A binder for this site on the DUF2087 domain-containing protein from Mycoplasmatota must cover a chemically mixed surface. Nonpolar and aromatic side chains lie scattered across loops, strands and helices, with acidic groups between them. The problem is to bury the greasy patches without stripping water from charges that have no partner.

Target sequence: MKFDISDDDFNAFLETYVLSRTPLKFKEVPAKEKRKYMMLCMIIHHIDPTKIYHEFELNDILKPMVDDYVMIRRYLVDYGFLNREIDGSKYWVDCDLTEYSKFNKA

Starting binder, a helical protein of 83 residues: NEFLASMSEIELERYLEMSPEEQEAYVRYKRRRERMQELFHQQIWHLEQALEREGPGGEGAAELRERLEAAKARLIEFLRQRQ

Backbone model:
Amino acid sequence: MKFDISDDDFNAFLETYVLSRTPLKFKEVPAKEKRKYMMLCMIIHHIDPTKIYHEFELNDILKPMVDDYVMIRRYLVDYGFLNREIDGSKYWVDCDLTEYSKFNKA
Amino acid sequence: NEFLASMSEIELERYLEMSPEEQEAYVRYKRRRERMQELFHQQIWHLEQALEREGPGGEGAAELRERLEAAKARLIEFLRQRQ
Repeated sequence: MKFDISDDDFNAFLETYVLSRTPLKFKEVPAKEKRKYMMLCMIIHHIDPTKIYHEFELNDILKPMVDDYVMIRRYLVDYGFLNREIDGSKYWVDCDLTEYSKFNKA
Repeated sequence: NEFLASMSEIELERYLEMSPEEQEAYVRYKRRRERMQELFHQQIWHLEQALEREGPGGEGAAELRERLEAAKARLIEFLRQRQ
């Protein structure tokens, strides 16, 4: 993982930025990088690691979760959760989801 | 070049600190992994297409579902084998 995230860090993030877990919905994209990272760690569990996605399919997954879903899609690639073709037409999971399992549960 | 453009921020930082020999080995490794992942996805896609043609009630559907789930499990395990 990119950051050392304590349970206290994650609990504070949940209280401040997460409006709902079922369905997953965030108040806004956090400004601080560690908080953005925790958001991405939660979101990745909603993306099927066995599927190749067109951009619009990812947008449909992300739109309900956050207003600036385009920004989040870019962060998922930049932080190494997803990979994509250079032309941006196809995306897929390129990480071990078990590293992020604590972000999948309350 | 194209490989560099596809790297994550963390990966690029590490890559740029490598010697030229280490960089070359890393590129070969990453290309091999990308090719293998592509093959896993192609197998999954072909099985999904076969299942769609067979239909939910087709006589071969149960076998295709088993093969599809096995192919998905292999990809998930491959993703866990990071260095």

Structures and outcomes alike come from computational prediction, with nothing measured in the laboratory.

At the start, binder E2 in helix 1 rests against target I86. Binder S8 and E9 meet target D78, and binder I10 lies against target K2. From helix 3, Q37 hydrogen-bonds to the backbone of target V93, while H41 covers target T50 and I52. Helix 4 sets K72, L75 and I76 against the target's P49–T50 loop, and R80 against target D96 and T98. Each design edits the best binder so far, called the baseline, and is compared with it.

The first design combines E9→M and R67→Q, which together are predicted to be beneficial. In helix 2, the backbone hydrogen bond from position 9 to target D78 fades to a light contact, while position 67 has no lasting partner before or after. Binder R82 trades a salt bridge with target E99 for a hydrogen bond to the backbone of target D94. These contacts do not readily explain the gain. Both edits enter the baseline.

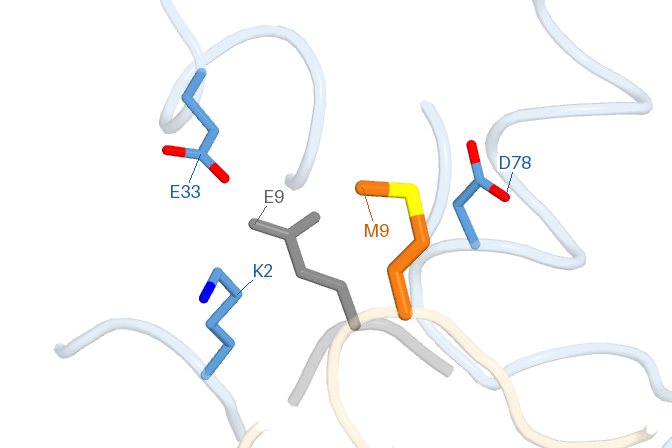
E9→M near target K2, E33 and D78, with the old side chain gray, the new one orange and target residues blue. The close-ups each come from a single predicted structure, whose polar contacts are dashed; the text follows the consensus of the predictions, so the two can differ.

With H41→F and R80→H, the modelled interface deteriorates sharply. The binder can no longer be placed reliably. Baseline H41 lies against target T50 and I52, and R80 against target D96 and T98, so losing either the polar ring or the long cationic side chain could be responsible.

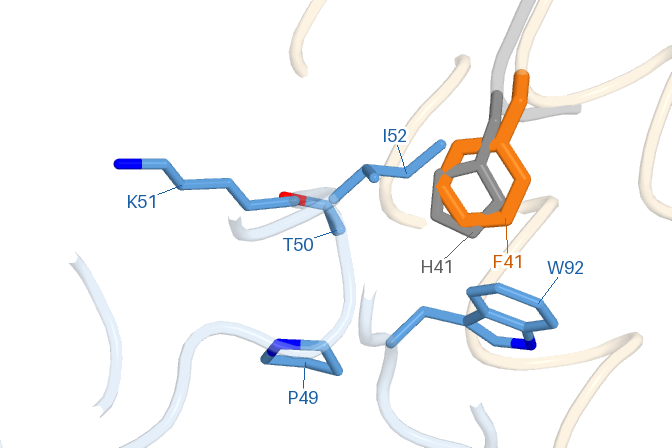
H41→F, laid onto the baseline pose, near target T50, I52 and W92.

The edits L79→I, R80→Y and R82→K are predicted to be strongly deleterious. In the baseline, L79 of helix 4 grazes target P49 and the stretch from V93 to D96, while R80 and R82 engage the target from D94 to T98. No dependable binding arrangement emerges, perhaps because several neighbouring contacts are disturbed at once.

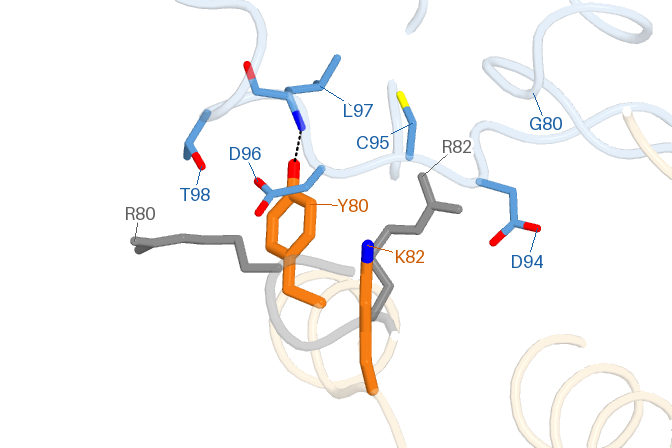
R80→Y and R82→K beside target D94, C95, D96 and T98.

At the same positions, L79→F, R80→H and R82→E are expected to reduce affinity greatly. The binder adopts a different pose, with F79 against target I52, Y53, H54 and K90, and H80 hydrogen-bonded to target E57. E82 keeps none of the arginine's contacts, plausibly because a carboxylate suits target D94 and D96 poorly. New contacts alone do not make a better interface.

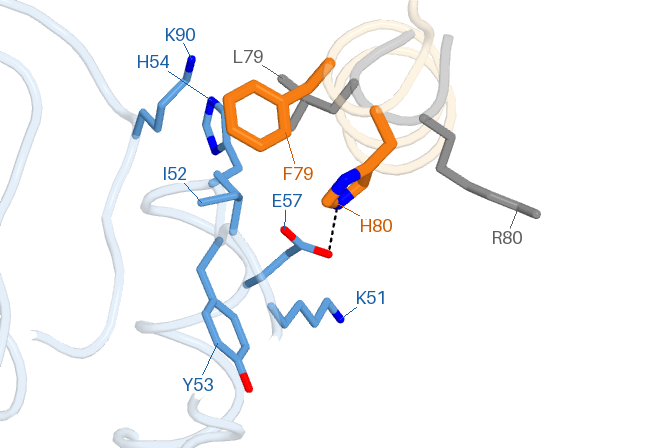
L79→F and R80→H near target I52, Y53, H54, E57 and K90, with the old binder laid onto the new pose.

Pairing M9→H with L79→K makes the modelled interface deteriorate severely. The old side chains make only light contacts, M9 with target D78 and L79 around target P49 and V93, yet the binder's placement becomes uncertain. Both edits add polarity, and a lysine charge may be costly beside proline and valine.

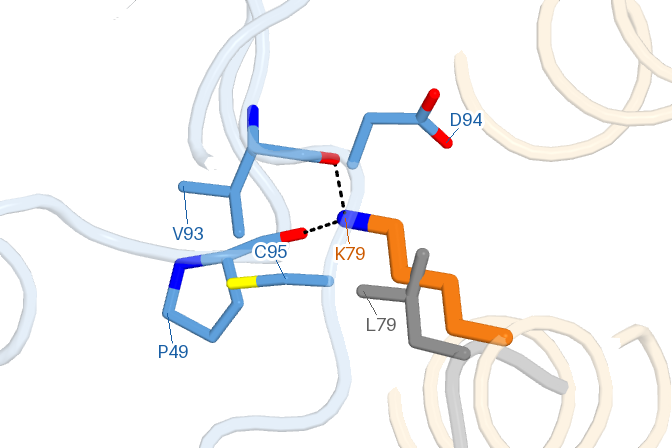
L79→K beside target P49, V93, D94 and C95.

A design carrying I10→Y and L79→H is predicted to be neutral. Y10 meets target K2 and Y79, as isoleucine does. H79 settles against target P49 and V93 and hydrogen-bonds to the latter's backbone. Binder Q37 gains contact with target W92, but binder R82 loses target C95 and D96. Gains and losses may cancel, and the baseline stands.

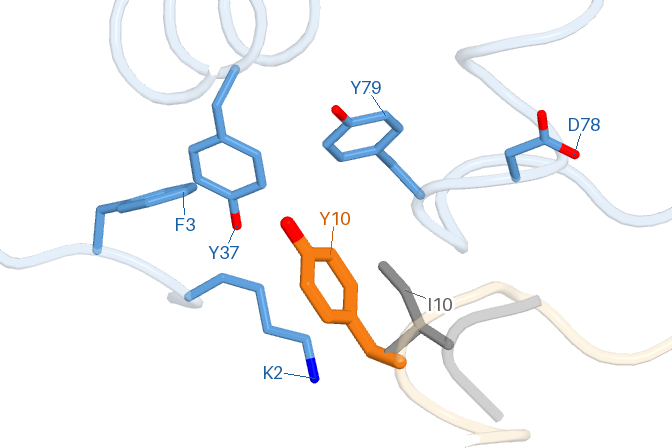
I10→Y among target K2, F3, Y37 and Y79.

Together, E2→M, I10→L and R82→Q are expected to reduce affinity markedly. The original residues touch three separate parts of the target: I86, the K2 and Y79 pair, and the D94–D96 loop. The model finds no convincing complex, so the loss cannot be traced to any one site.

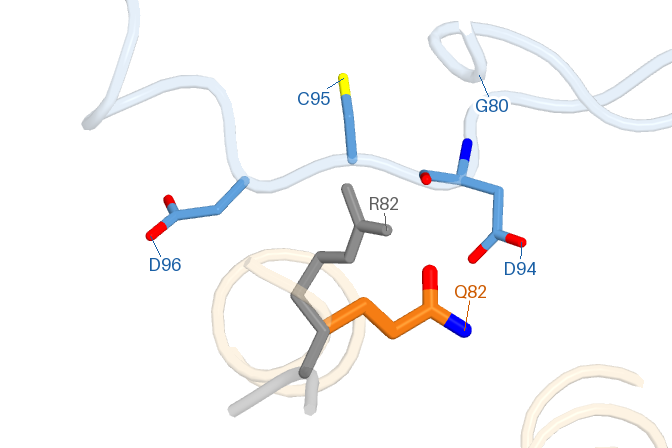
R82→Q, laid onto the baseline pose, near target D94, C95 and D96.

The combination of E2→Y, S8→Q and Q37→Y is predicted to be highly deleterious. In the baseline, E2 meets target I86, S8 skims target V77, D78 and G80, and Q37 bonds to the backbone of target V93. Every replacement is larger, so crowding is possible, but the pose is too uncertain to show it.

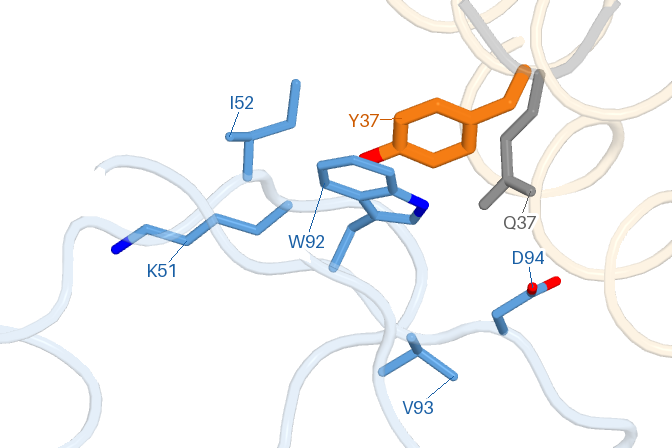
Q37→Y, laid onto the baseline pose, near target I52, W92 and V93.

With L4→V and K30→R, the modelled interface is essentially unchanged in quality. Position 4 has no stable target contact in either form, and position 30 in helix 3 merely shifts a glancing contact from target D94 to N83. Binder R82 moves its packing from target D96 to D94. Conservative edits at the rim seem to matter little, and neither is kept.

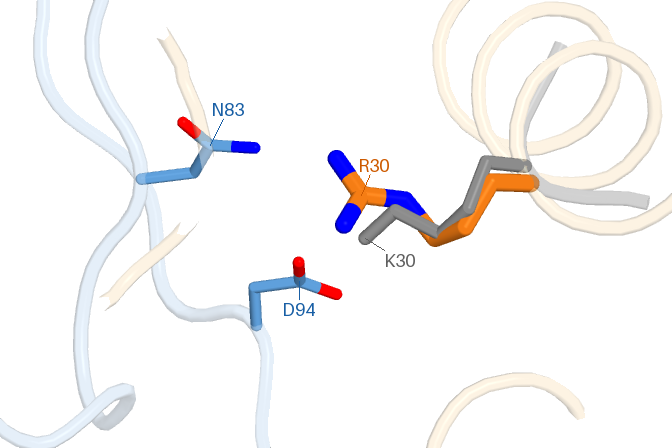
K30→R near target N83 and D94.

The edits S8→G and I10→H are predicted to be deleterious. G8 still brushes target V77 and D78. Whereas I10 packs against target K2 and Y79, H10 only grazes target K2 and D78, and binder R82 also loses target D96. Histidine may be too polar to replace the nonpolar contact with the target's tyrosine.

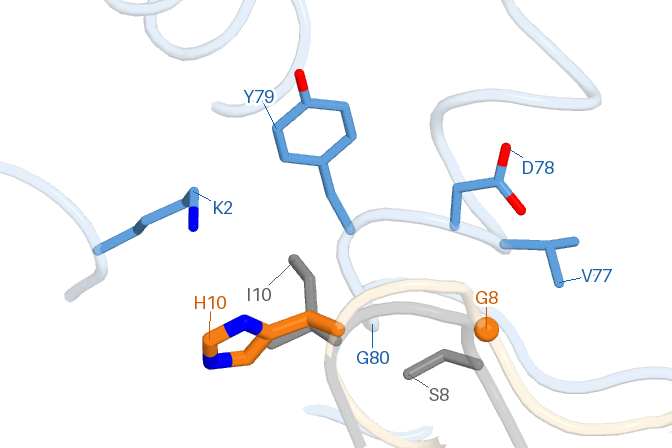
I10→H and S8→G near target K2, V77, D78 and Y79.

Combining I10→F with Q37→R is expected to enhance affinity. F10 lies against target Y79, though without isoleucine's contact with target K2. R37 gives up the hydrogen bond to target V93 and rests on target W92, while binder R82 loses target D96. A phenyl ring pairs well with tyrosine, and arginine can lie favourably along an indole, so either edit could supply the gain. Both join the baseline.

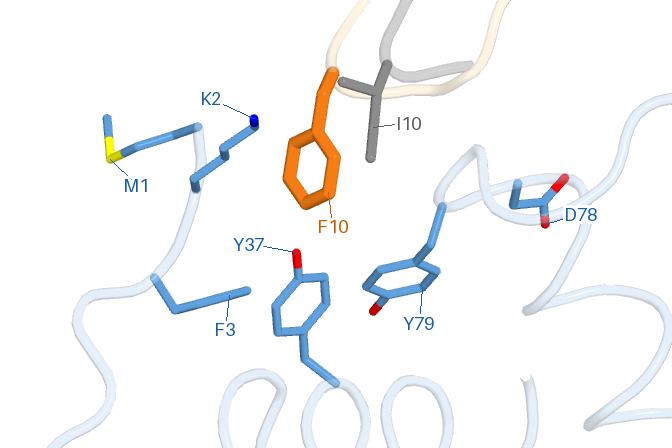
I10→F among target K2, F3, Y37 and Y79.

When H41→Y accompanies L79→V, the modelled interface deteriorates greatly. Y41 extends the histidine's contact with target I52 to target K51 and W92, and binder R37 gains a salt bridge with target D94. However, V79 presses on target C95 in place of leucine's broad, light contact, and binder R80 loses target T98. The shorter, β-branched valine may seat the end of helix 4 less well.

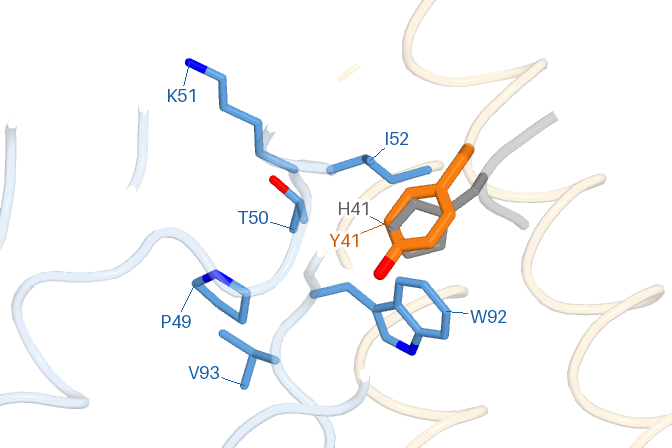
H41→Y beside target K51, I52 and W92.

In helix 2, F10→A and E13→R are predicted to be strongly deleterious. Alanine cannot reach target Y79, and binder M9 loses its contact with that ring too. Position 13 has no persistent partner with either charge, which makes the lost packing the likelier cause.

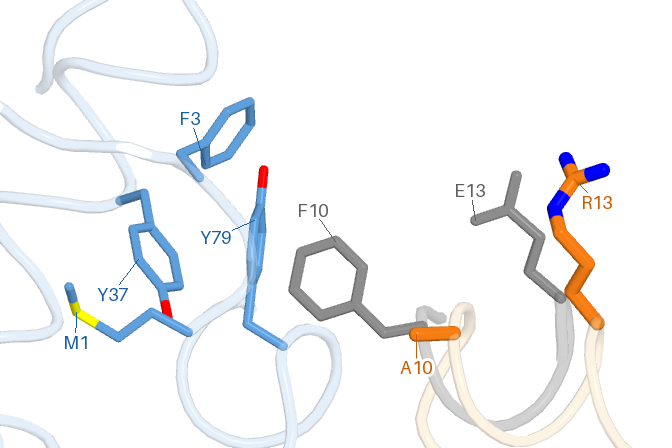
F10→A and E13→R near target M1, F3, Y37 and Y79.

For L79→A with R80→Y, a large reduction in affinity is expected. Alanine removes most of the side chain that skirts target P49 and V93, while tyrosine puts a stiff, uncharged ring where arginine meets target D96 and T98. Either change might explain why no reliable pose is found.

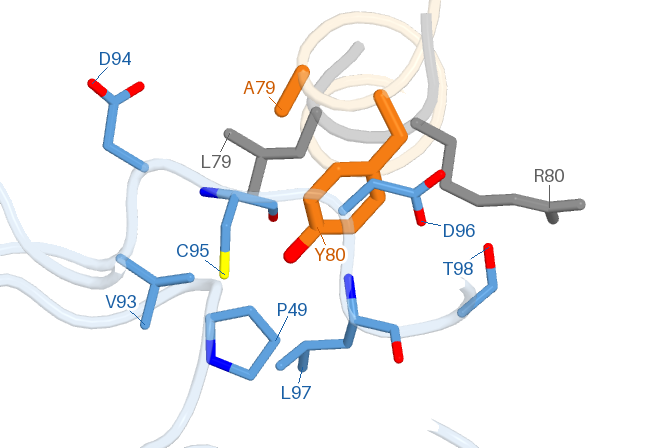
R80→Y and L79→A, laid onto the baseline pose, near target P49, V93, D96 and T98.

The design with E13→Q and L79→V is predicted to be severely deleterious. Position 13 remains disengaged. V79 sits against target D94 and C95, and binder R80 again loses target T98, although binder R37 gains a hydrogen bond to target V93 and a salt bridge with target D94. The same loss now appears with two different partner edits, which points to valine as the probable cause.

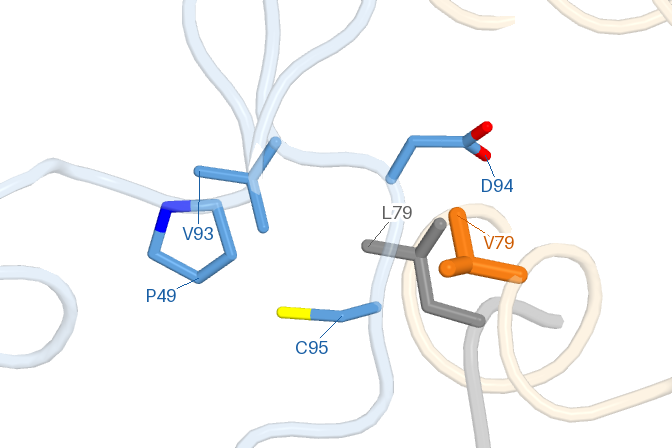
L79→V beside target P49, V93, D94 and C95.

After E34→Q and K72→H, the modelled interface deteriorates. Position 34 in helix 3 loses a faint contact with target W92, while H72 keeps the lysine's contact with target T50. Binder R14 now comes close to target K2, and repulsion between these positive charges may contribute.

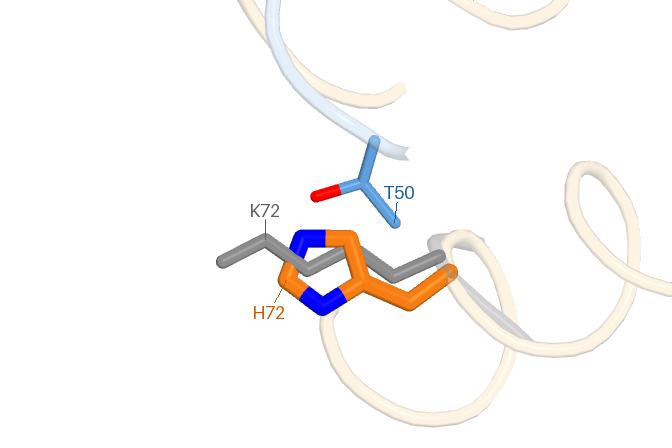
K72→H beside target T50.

The edits F10→L, L75→M and L79→F are expected to reduce affinity substantially. They alter the side chains that meet target Y79, T50 and the patch around V93, respectively, and the binder has no well-defined placement afterwards. All three positions stay nonpolar, suggesting that shape matters as well as hydrophobicity.

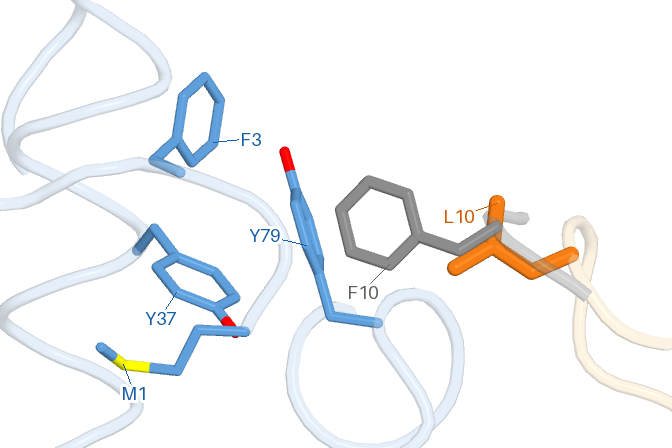
F10→L near target M1, F3, Y37 and Y79.

With A5→L, S6→R and R82→K, the modelled interface improves. In helix 1, A5 has no stable contact and S6 only brushes target N83, whereas L5 and R6 both pack against target I86. Leucine and the aliphatic stem of arginine suit that nonpolar side chain. Position 82 has no steady partner before or after, so the gain probably comes from helix 1. All three edits are carried forward.

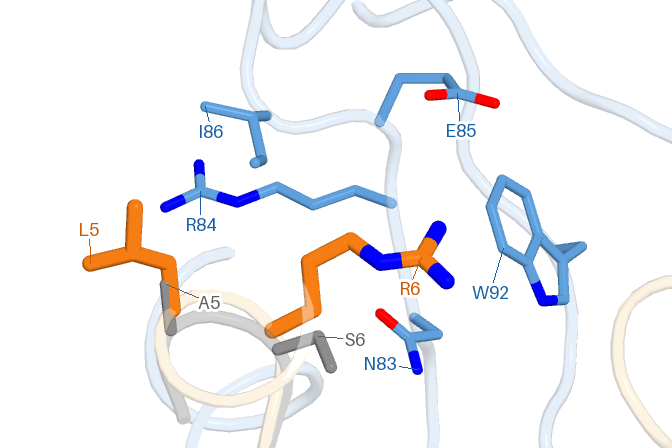
S6→R and A5→L near target N83, E85 and I86.

The pair S8→G and Y29→W is predicted to be neutral. G8 still skims target V77 and D78, and position 29 stays out of steady contact. Binder K30 and R33 gain salt bridges with target D94, as does binder R80 with target D96, but binder M9 loses target Y79. Exposed salt bridges often yield little and may only offset the lost packing. Neither edit is kept.

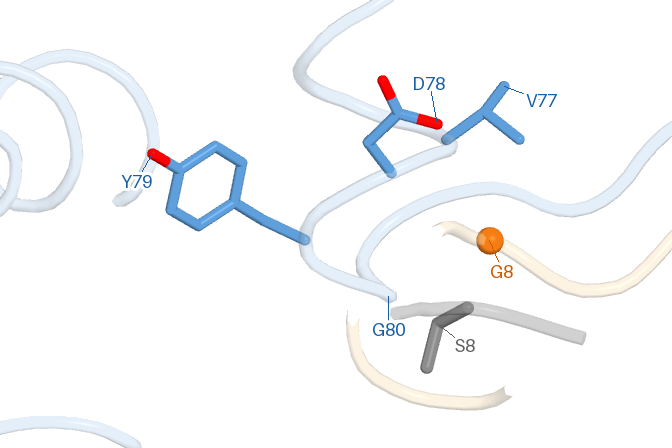
S8→G beside target V77, D78, Y79 and G80.

The best design overall carries A5→L, S6→R, E9→M, I10→F, Q37→R, R67→Q and R82→K. Its interface is confidently modelled and predicted to be far better than the starting one.

Its sequence is: NEFLLRMSMFELERYLEMSPEEQEAYVRYKRRRERMRELFHQQIWHLEQALEREGPGGEGAAELREQLEAAKARLIEFLRQKQ

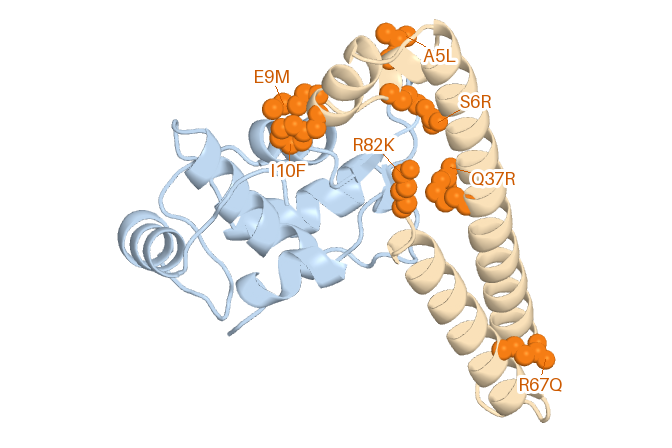
The whole final complex, with the target pale blue, the binder pale orange and side chains that differ from the start as orange spheres.

For this target, the predictions favor close packing on its scattered nonpolar side chains. Binder E2, L5 and R6 gather around target I86, suggesting a need for long side chains there. Binder M9 and F10 cover target Y79, and in the final model M9 also makes a backbone hydrogen bond to target D78 while F10 touches target K2. Phenylalanine is the best-supported choice at position 10, with isoleucine and tyrosine apparently tolerated. In helix 3, the favored arrangement has arginine at 37 against target W92 and histidine at 41 against target I52 and W92.

In helix 4, the predictions favor keeping K72, L75 and I76 on the target's P49–T50 loop, leucine or possibly histidine at 79, and arginine at 80 against target D96 and T98. They disfavor designs with valine or most other tested replacements at 79, histidine or tyrosine at 80, a larger ring at 41, or alanine, leucine or histidine at 10, although each of these comes with other edits. Extra salt bridges to the target's acidic loop do not appear to be worth any loss of packing.